Mutating a nanobody against a Mop domain-containing protein

The target was a Mop domain-containing protein from Oceanospirillaceae, with this sequence: MMKAVYPIVAKPRMQKARFKSSARNQYSGQVMFMVTEGELVHTRLQLPSGYVIQALLTRASAEAMALKVGGVVSALFKAASVELLLDPHLELEISNQWWGEVTHIVEGNVRDEVTLRIAPEVEITALVNADFCRQQHLYKGDAACAVFSASSVILLTLAWED

The starting nanobody, numbered sequentially rather than by an antibody scheme, was: QVQLVESGGGLVQAGGSLRLSCAASGRTDNIFAMGWFRQAPGKEREFVAAIFWVTGTTYYADSVKGRFTISRDNAKNTVYLQMNSLKPEDTAVYYCAAILISEVGGGIKQRTYWGQGTQVTVSS

Predicted complex (target, then binder):
Amino acid sequence: MMKAVYPIVAKPRMQKARFKSSARNQYSGQVMFMVTEGELVHTRLQLPSGYVIQALLTRASAEAMALKVGGVVSALFKAASVELLLDPHLELEISNQWWGEVTHIVEGNVRDEVTLRIAPEVEITALVNADFCRQQHLYKGDAACAVFSASSVILLTLAWED
Amino acid sequence: QVQLVESGGGLVQAGGSLRLSCAASGRTDNIFAMGWFRQAPGKEREFVAAIFWVTGTTYYADSVKGRFTISRDNAKNTVYLQMNSLKPEDTAVYYCAAILISEVGGGIKQRTYWGQGTQVTVSS
């Protein structure tokens, strides 16, 4: 089966906004599991798609947001906190590993922005070193695994203040 | 940091429809969620609907599920509330709200901004 090759058009004004180093992945989910271990709380939240995000919080943070099993939360983490793994046989001690298909690549001077589709309604963006895709021969349509640590995930509830 | 302007309120007969809009201006690059609240005379402000800005995930108060729909247009920094099958008890001032997030001291801070409100009156 021939992979689709899509040329990447470099448009600095549209695709390389410099402050986009703060680009974030954001998801809404429900807390399905919590275990407190000392000052840390290991949390697992499930997206509507069934996919799971593991997050590691301080006990203080979990208490401040009244985090509990069944609660609805947002999970946020920076695209720069996501690494790409291409070798399916490599074993990593990273809590979150999501396999998907590359749908979009934006080449930059310093960073390449890679978007993976994990499921029809689940996408994830990684901000990797420039030329990564060329050096690894990664193109649109290829498989890759998004890897991100539980400690990189920030959980937020909606706090409507007067 | 952000200004919210509601529009679309007015007088409508029971069973009718209205569409509210709320346009955000100013520092809109950090919008985390937008939503609608309402307050009838002599009552506390109550939640109506909310939408997470990036994901588009929506939430509704039980009293409006199936009748109201929240949506957004990220390019216009605008959130909408389509209100169908309106009832006299929907009469209230409707307020737009936005939650913005920022990084402060290595953490995430949430700040809420409110619009001025727009009157919705549903007559029998």

All structures and binding outcomes here were estimated by computation, and none was measured.

The first mutant changed glycine 35 to glutamine in CDR1, and it was predicted to stick to the target far worse than the starting design, which remained the incumbent. Gly35 had only grazed the target's Trp160, and with glutamine there the complex could not be modelled reliably. The nanobody's Phe37, Ala50, Ala97 and Ile99 all lay against that tryptophan, forming a pocket around it. Having no side chain, glycine probably left room that the ring needed.

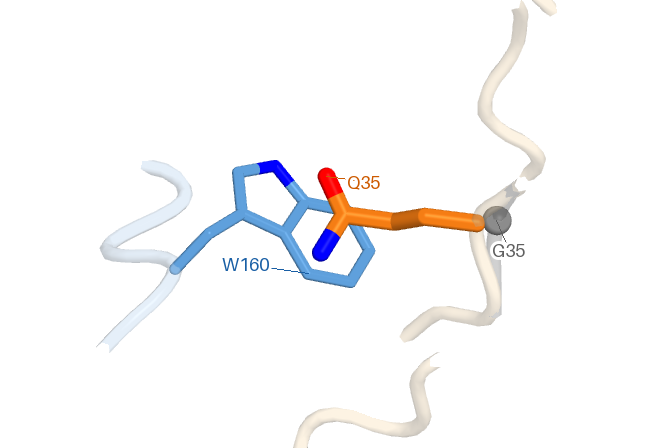
Glycine 35 to glutamine beside the target's Trp160, with the mutant laid onto the earlier design's pose, the old residue in gray, the new one in orange and the target in blue. The close-ups each come from a single predicted structure, whose polar contacts are dashed; the description keeps to bonds found in a majority of the models.

For glutamine 110 to aspartate, in CDR3, the predicted consequence for complex formation was a loss, and the incumbent stayed. Gln110 had made a hydrogen bond to the backbone of the target's Thr157, whereas the mutant gave no dependable binding geometry. Aspartate is shorter and negatively charged, which may have suited it poorly to a target segment ending in Glu161 and Asp162.

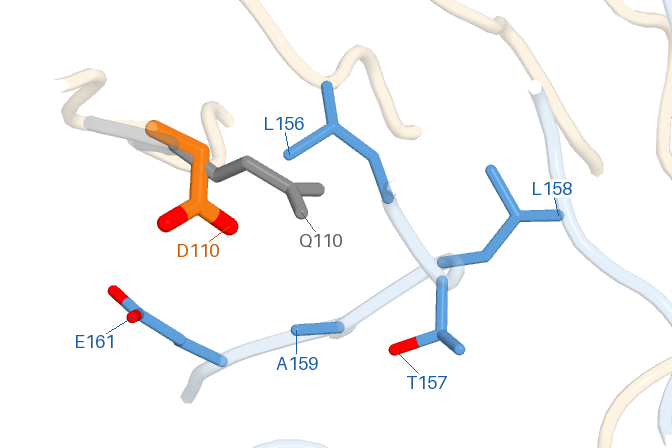
Glutamine 110 to aspartate, laid onto the earlier design's pose, with the target's Leu156 through Ala159 and Glu161.

What changing valine 54 to histidine did to predicted binding was to weaken it, so this CDR2 mutation was dropped. Val54 had rested against the target's Gln26. The mutant's placement on the target was too uncertain to read contacts from, though a larger, more polar ring may have fitted badly where a compact side chain had sat.

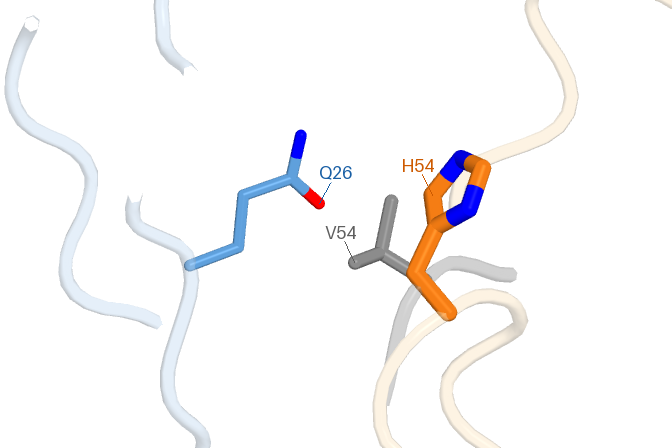
Valine 54 to histidine near the target's Gln26.

The mutant with tyrosine 59 changed to aspartate, also in CDR2, was predicted to be the stronger binder, and it became the incumbent. Tyr59 had leaned on the target's Val72, while Asp59 made no consistent contact in this model. The nanobody settled into a different position, in which its Phe52 reached the target's Val72 and Val73 and its Ala33 met Leu158. Its Glu103 gave up salt bridges to the target's Arg24 and Lys78. Removing the bulky tyrosine may have let CDR2 seat more closely, but nothing in the contacts showed a need for aspartate in particular.

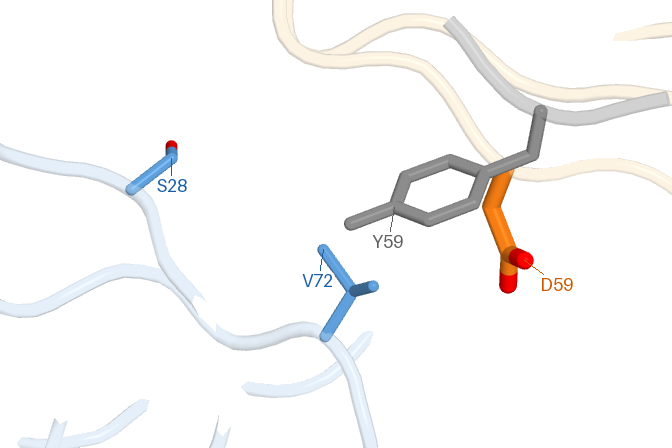
Tyrosine 59 to aspartate, with the target's Ser28 and Val72.

The mutant carrying isoleucine 108 to tyrosine, in CDR3, behaved in the predictions as a greatly improved binder and took over as incumbent. Ile108 had covered the target's Ile154 and Leu156. Tyr108 kept that coverage, extended it to Phe19 and Leu76, and made a hydrogen bond to Ser21. Elsewhere, the nanobody's Val54 came against the target's Ala17 and Arg18, and its Thr57 formed a hydrogen bond with Ser28. Tyrosine appeared well matched to a hydrophobic patch with a polar rim, since its ring could bury greasy surface while its hydroxyl found a partner at the edge.

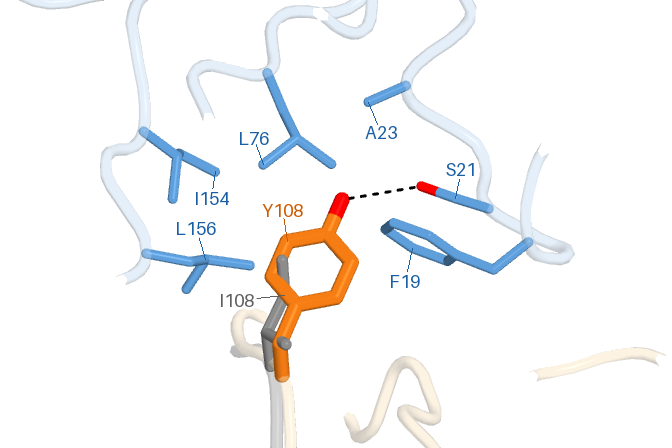
Isoleucine 108 to tyrosine among the target's Phe19, Ser21, Leu76, Ile154 and Leu156.

The binder bearing glutamine 110 to lysine was expected to hold the target less well than the incumbent, and it was set aside. By this stage Gln110 was hydrogen bonded to the backbone of both Thr157 and Ala159 on the target and also lay against Ala159. Lysine retained only the bond to Thr157. The nanobody's Ala50 gained contact with the target's Trp160, but its Phe32 and Ala33 left Leu158, and its Thr57 lost the bond to Ser28. The cost may therefore have been spread across the interface.

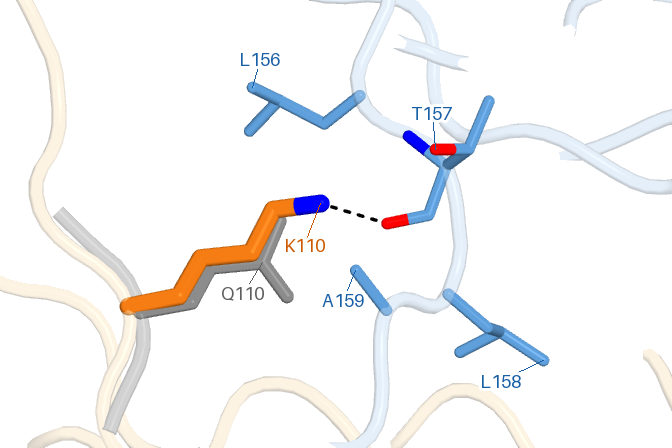
Glutamine 110 to lysine beside the target's Leu156, Thr157, Leu158 and Ala159.

For threonine 57 to phenylalanine in CDR2, made together with glutamine 110 to lysine, the computed consequence was a gain, and both mutations entered the incumbent. In place of threonine's hydrogen bond to the target's Ser28, Phe57 spread across Ser28, Gly29, Pro48 and Val72. Lys110 kept the backbone bond to the target's Thr157 and lay along Leu156. The nanobody's Ala50 and Thr112 gained contact with the target's Trp160, and its Val54 with Gln26, while its Phe32 and Ala33 again left Leu158.

Because the lysine alone had been unfavorable, the comparison pointed to Phe57 as the source of the gain, at least with lysine present. Serine and glycine leave a low, open surface that a flat ring can cover, and proline and valine offer it nonpolar neighbors.

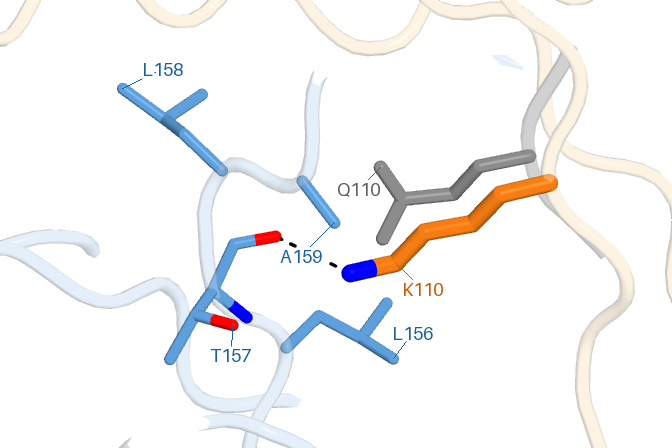
Glutamine 110 to lysine in the double mutant, with the target's Leu156, Thr157, Leu158 and Ala159.

Changing phenylalanine 57 to tyrosine left predicted binding about as it was, and the incumbent kept its phenylalanine. Tyr57 covered the same target residues, Ser28, Gly29, Pro48 and Val72, and gained no hydrogen bond. The ring seemed to do the work here, with the hydroxyl tolerated but idle.

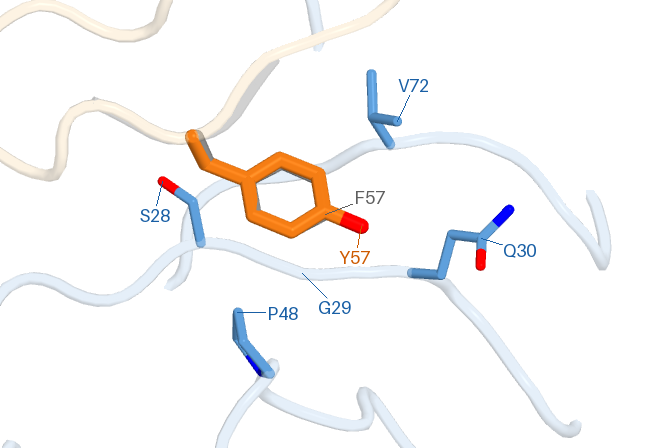
Phenylalanine 57 to tyrosine over the target's Ser28, Gly29, Gln30, Pro48 and Val72.

The mutant with alanine 97 changed to phenylalanine, at the base of CDR3, was predicted to be weaker than the incumbent and was not kept. Ala97 had touched the target's Trp160, but Phe97 found no lasting partner, and the nanobody moved on the target. Its Ala50 lost Trp160, its Phe52 lost Val73, and its Arg45 lost a salt bridge to Asp162. New contacts from the nanobody's Phe47, Thr55 and Ile101 to the target's Leu158, Gln26 and Leu156, respectively, did not compensate. As at position 35, a large side chain probably took up space needed by the target's tryptophan.

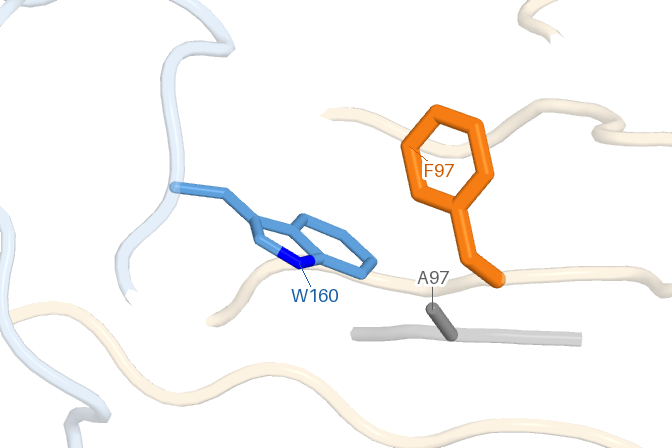
Alanine 97 to phenylalanine near the target's Trp160.

The mutant combining phenylalanine 57 to valine with tyrosine 108 to phenylalanine was modelled as a compromised binder, and neither mutation was carried forward. Val57 still met the target's Ser28 and Pro48 but no longer reached Gly29 or Val72. Phe108 preserved the contacts with the target's Phe19, Ile154 and Leu156 but, lacking a hydroxyl, could not bond to Ser21. The nanobody's Thr112 also lost its hydrogen bond to the backbone of the target's Ala159. Either mutation could have contributed, and this mutant could not separate them.

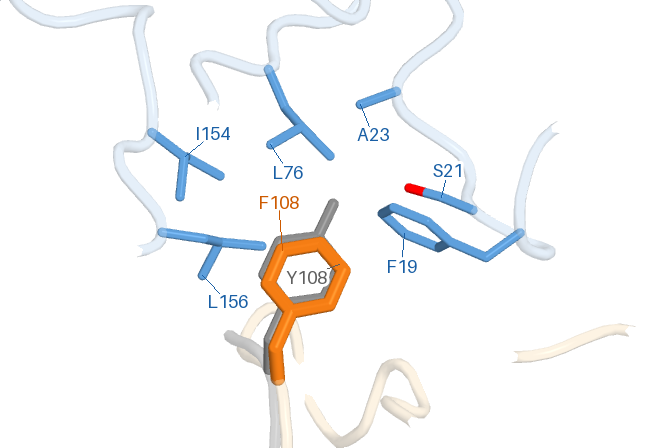
Tyrosine 108 to phenylalanine in the double mutant, with the target's Phe19, Ser21, Leu76, Ile154 and Leu156.

The binder bearing phenylalanine 32 to histidine, in CDR1, was predicted to stick less well than the incumbent and was discarded. Phe32 had sat against the target's Phe19, Ser74 and Leu156, of which histidine kept only Leu156. The nanobody's Ile101 picked up Leu156 too, but its Ile99 and Thr112 both lost their hold on the target's Ala159. A smaller, more polar ring was presumably a poorer match for this largely hydrophobic site.

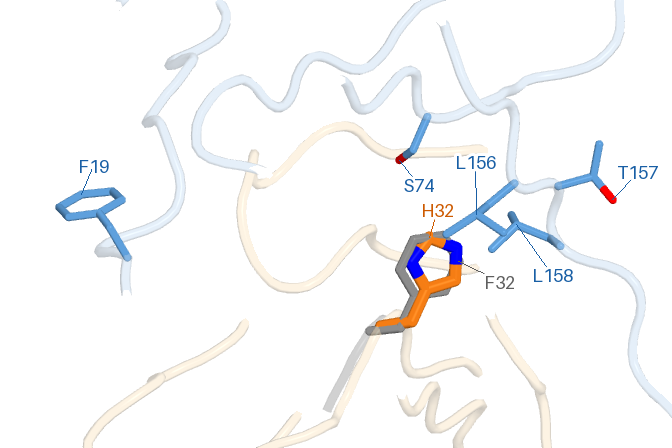
Phenylalanine 32 to histidine, with the target's Phe19, Ser74, Leu156, Thr157 and Leu158.

For isoleucine 31 to valine, next door in CDR1, the predicted consequence was no real difference, and the incumbent stood. Ile31 had merely brushed the target's Phe19, and Val31 had no regular contact. Trimming a side chain at the fringe of the interface apparently cost little.

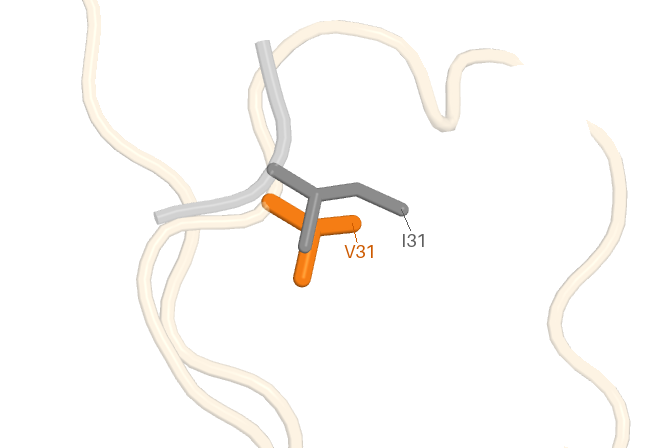
Isoleucine 31 to valine, with no target residue near enough to be drawn.

Changing lysine 110 to proline left the computed binding roughly unchanged, so the lysine stayed. Proline gave up the contact with the target's Leu156 and the bond to the Thr157 backbone, and only skimmed Glu161. The nanobody's Asp29 gained a salt bridge to the target's Arg18, while its Asn74 lost contact with Ala17 and its Thr112 lost the bond to Ala159. The new salt bridge may have offset the losses, or the lysine may have contributed little. Either way, the bond to Thr157 looked dispensable in this background.

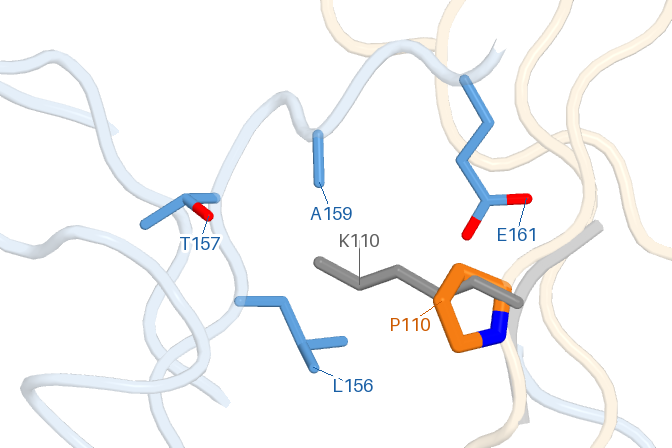
Lysine 110 to proline, with the target's Leu156, Thr157, Ala159 and Glu161.

The mutant with phenylalanine 52 changed to leucine in CDR2 and threonine 112 to lysine in CDR3 was predicted to be much the weaker binder, and the incumbent was retained. Phe52 had spanned the target's Ser28, Val72, Val73, Ser74 and Leu158, whereas leucine reached only Val72 and Leu158. Thr112 had bonded to the backbone of the target's Ala159 and Glu161 and lain against Trp160 and Glu161. Lys112 touched and bonded to Trp160 alone.

The nanobody also lost the salt bridge from its Arg45 to Asp162, along with the contacts of its Ala50 with Trp160 and its Val54 with Gln26. Its Phe57 and Tyr108 gained the target's Gln30 and Leu76, respectively. Both mutations disturbed well-connected positions, so the blame could not be assigned to either one.

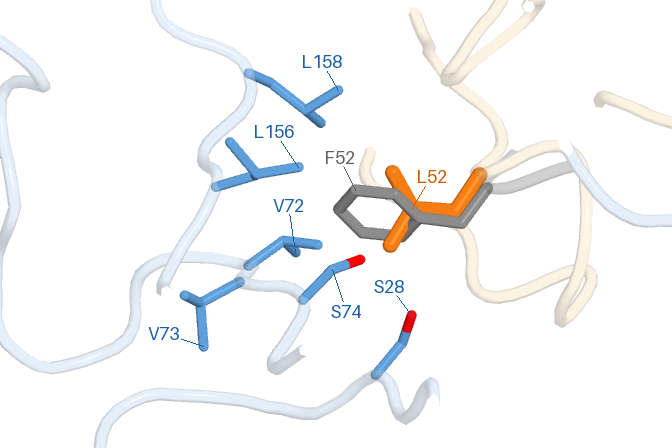
Phenylalanine 52 to leucine in the double mutant, with the target's Ser28, Val72, Val73, Ser74, Leu156 and Leu158.

The mutant carrying isoleucine 99 to threonine, in CDR3, behaved as a poorer binder in the predictions and was rejected. Ile99 had pressed against the target's Leu158, Ala159 and Trp160, while threonine came only lightly against the last two. The nanobody's Asn74 lost the target's Ala17, and its Thr112 lost the bond to Ala159. The shorter, polar side chain probably left this hydrophobic stretch less well covered.

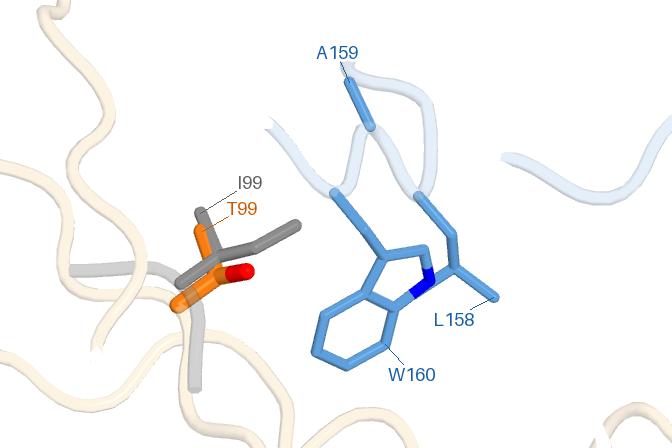
Isoleucine 99 to threonine beside the target's Leu158, Ala159 and Trp160.

The best design overall carried threonine 57 to phenylalanine, tyrosine 59 to aspartate, isoleucine 108 to tyrosine and glutamine 110 to lysine. It was predicted to bind far better than the starting nanobody, and its interface was modelled with confidence.

Its sequence was: QVQLVESGGGLVQAGGSLRLSCAASGRTDNIFAMGWFRQAPGKEREFVAAIFWVTGFTDYADSVKGRFTISRDNAKNTVYLQMNSLKPEDTAVYYCAAILISEVGGGYKKRTYWGQGTQVTVSS

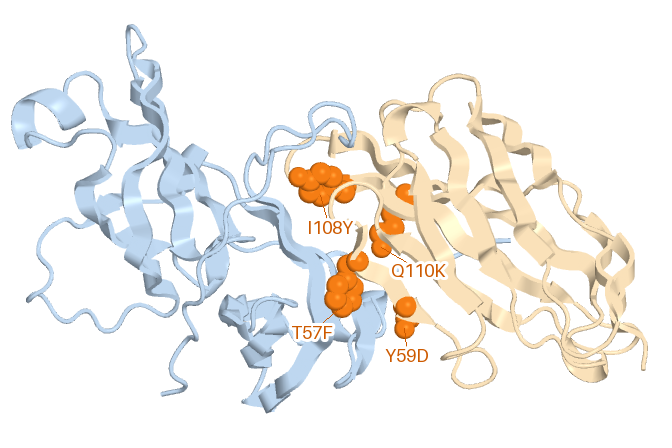
The whole final complex, with the target in pale blue, the nanobody in pale orange and the side chains that differ from the start as orange spheres.

Taken together, the predictions favored aromatic side chains over the target's exposed strands and neighboring loops. These were the nanobody's Tyr108 across Phe19, Ile154 and Leu156 with its hydroxyl on Ser21, its Phe32 against Phe19 and Leu156, and phenylalanine or tyrosine at 57 over Ser28, Gly29, Pro48 and Val72. Around the target's Trp160 they favored a roomy, nonpolar pocket, with small residues at nanobody positions 35 and 97 and isoleucine at 99. The nanobody's Phe52, its Thr112 and Trp114 backbone-directed hydrogen bonds, and its Arg45 salt bridge to the target's Asp162 also seemed worth preserving, though none was tested alone.

Nanobody position 31 tolerated valine, and position 110 tolerated proline in place of lysine. The predictions argued against bulk at 35 or 97, histidine at 32 or 54, threonine at 99, aspartate at 110, and tyrosine at 59, where the smaller aspartate fared better.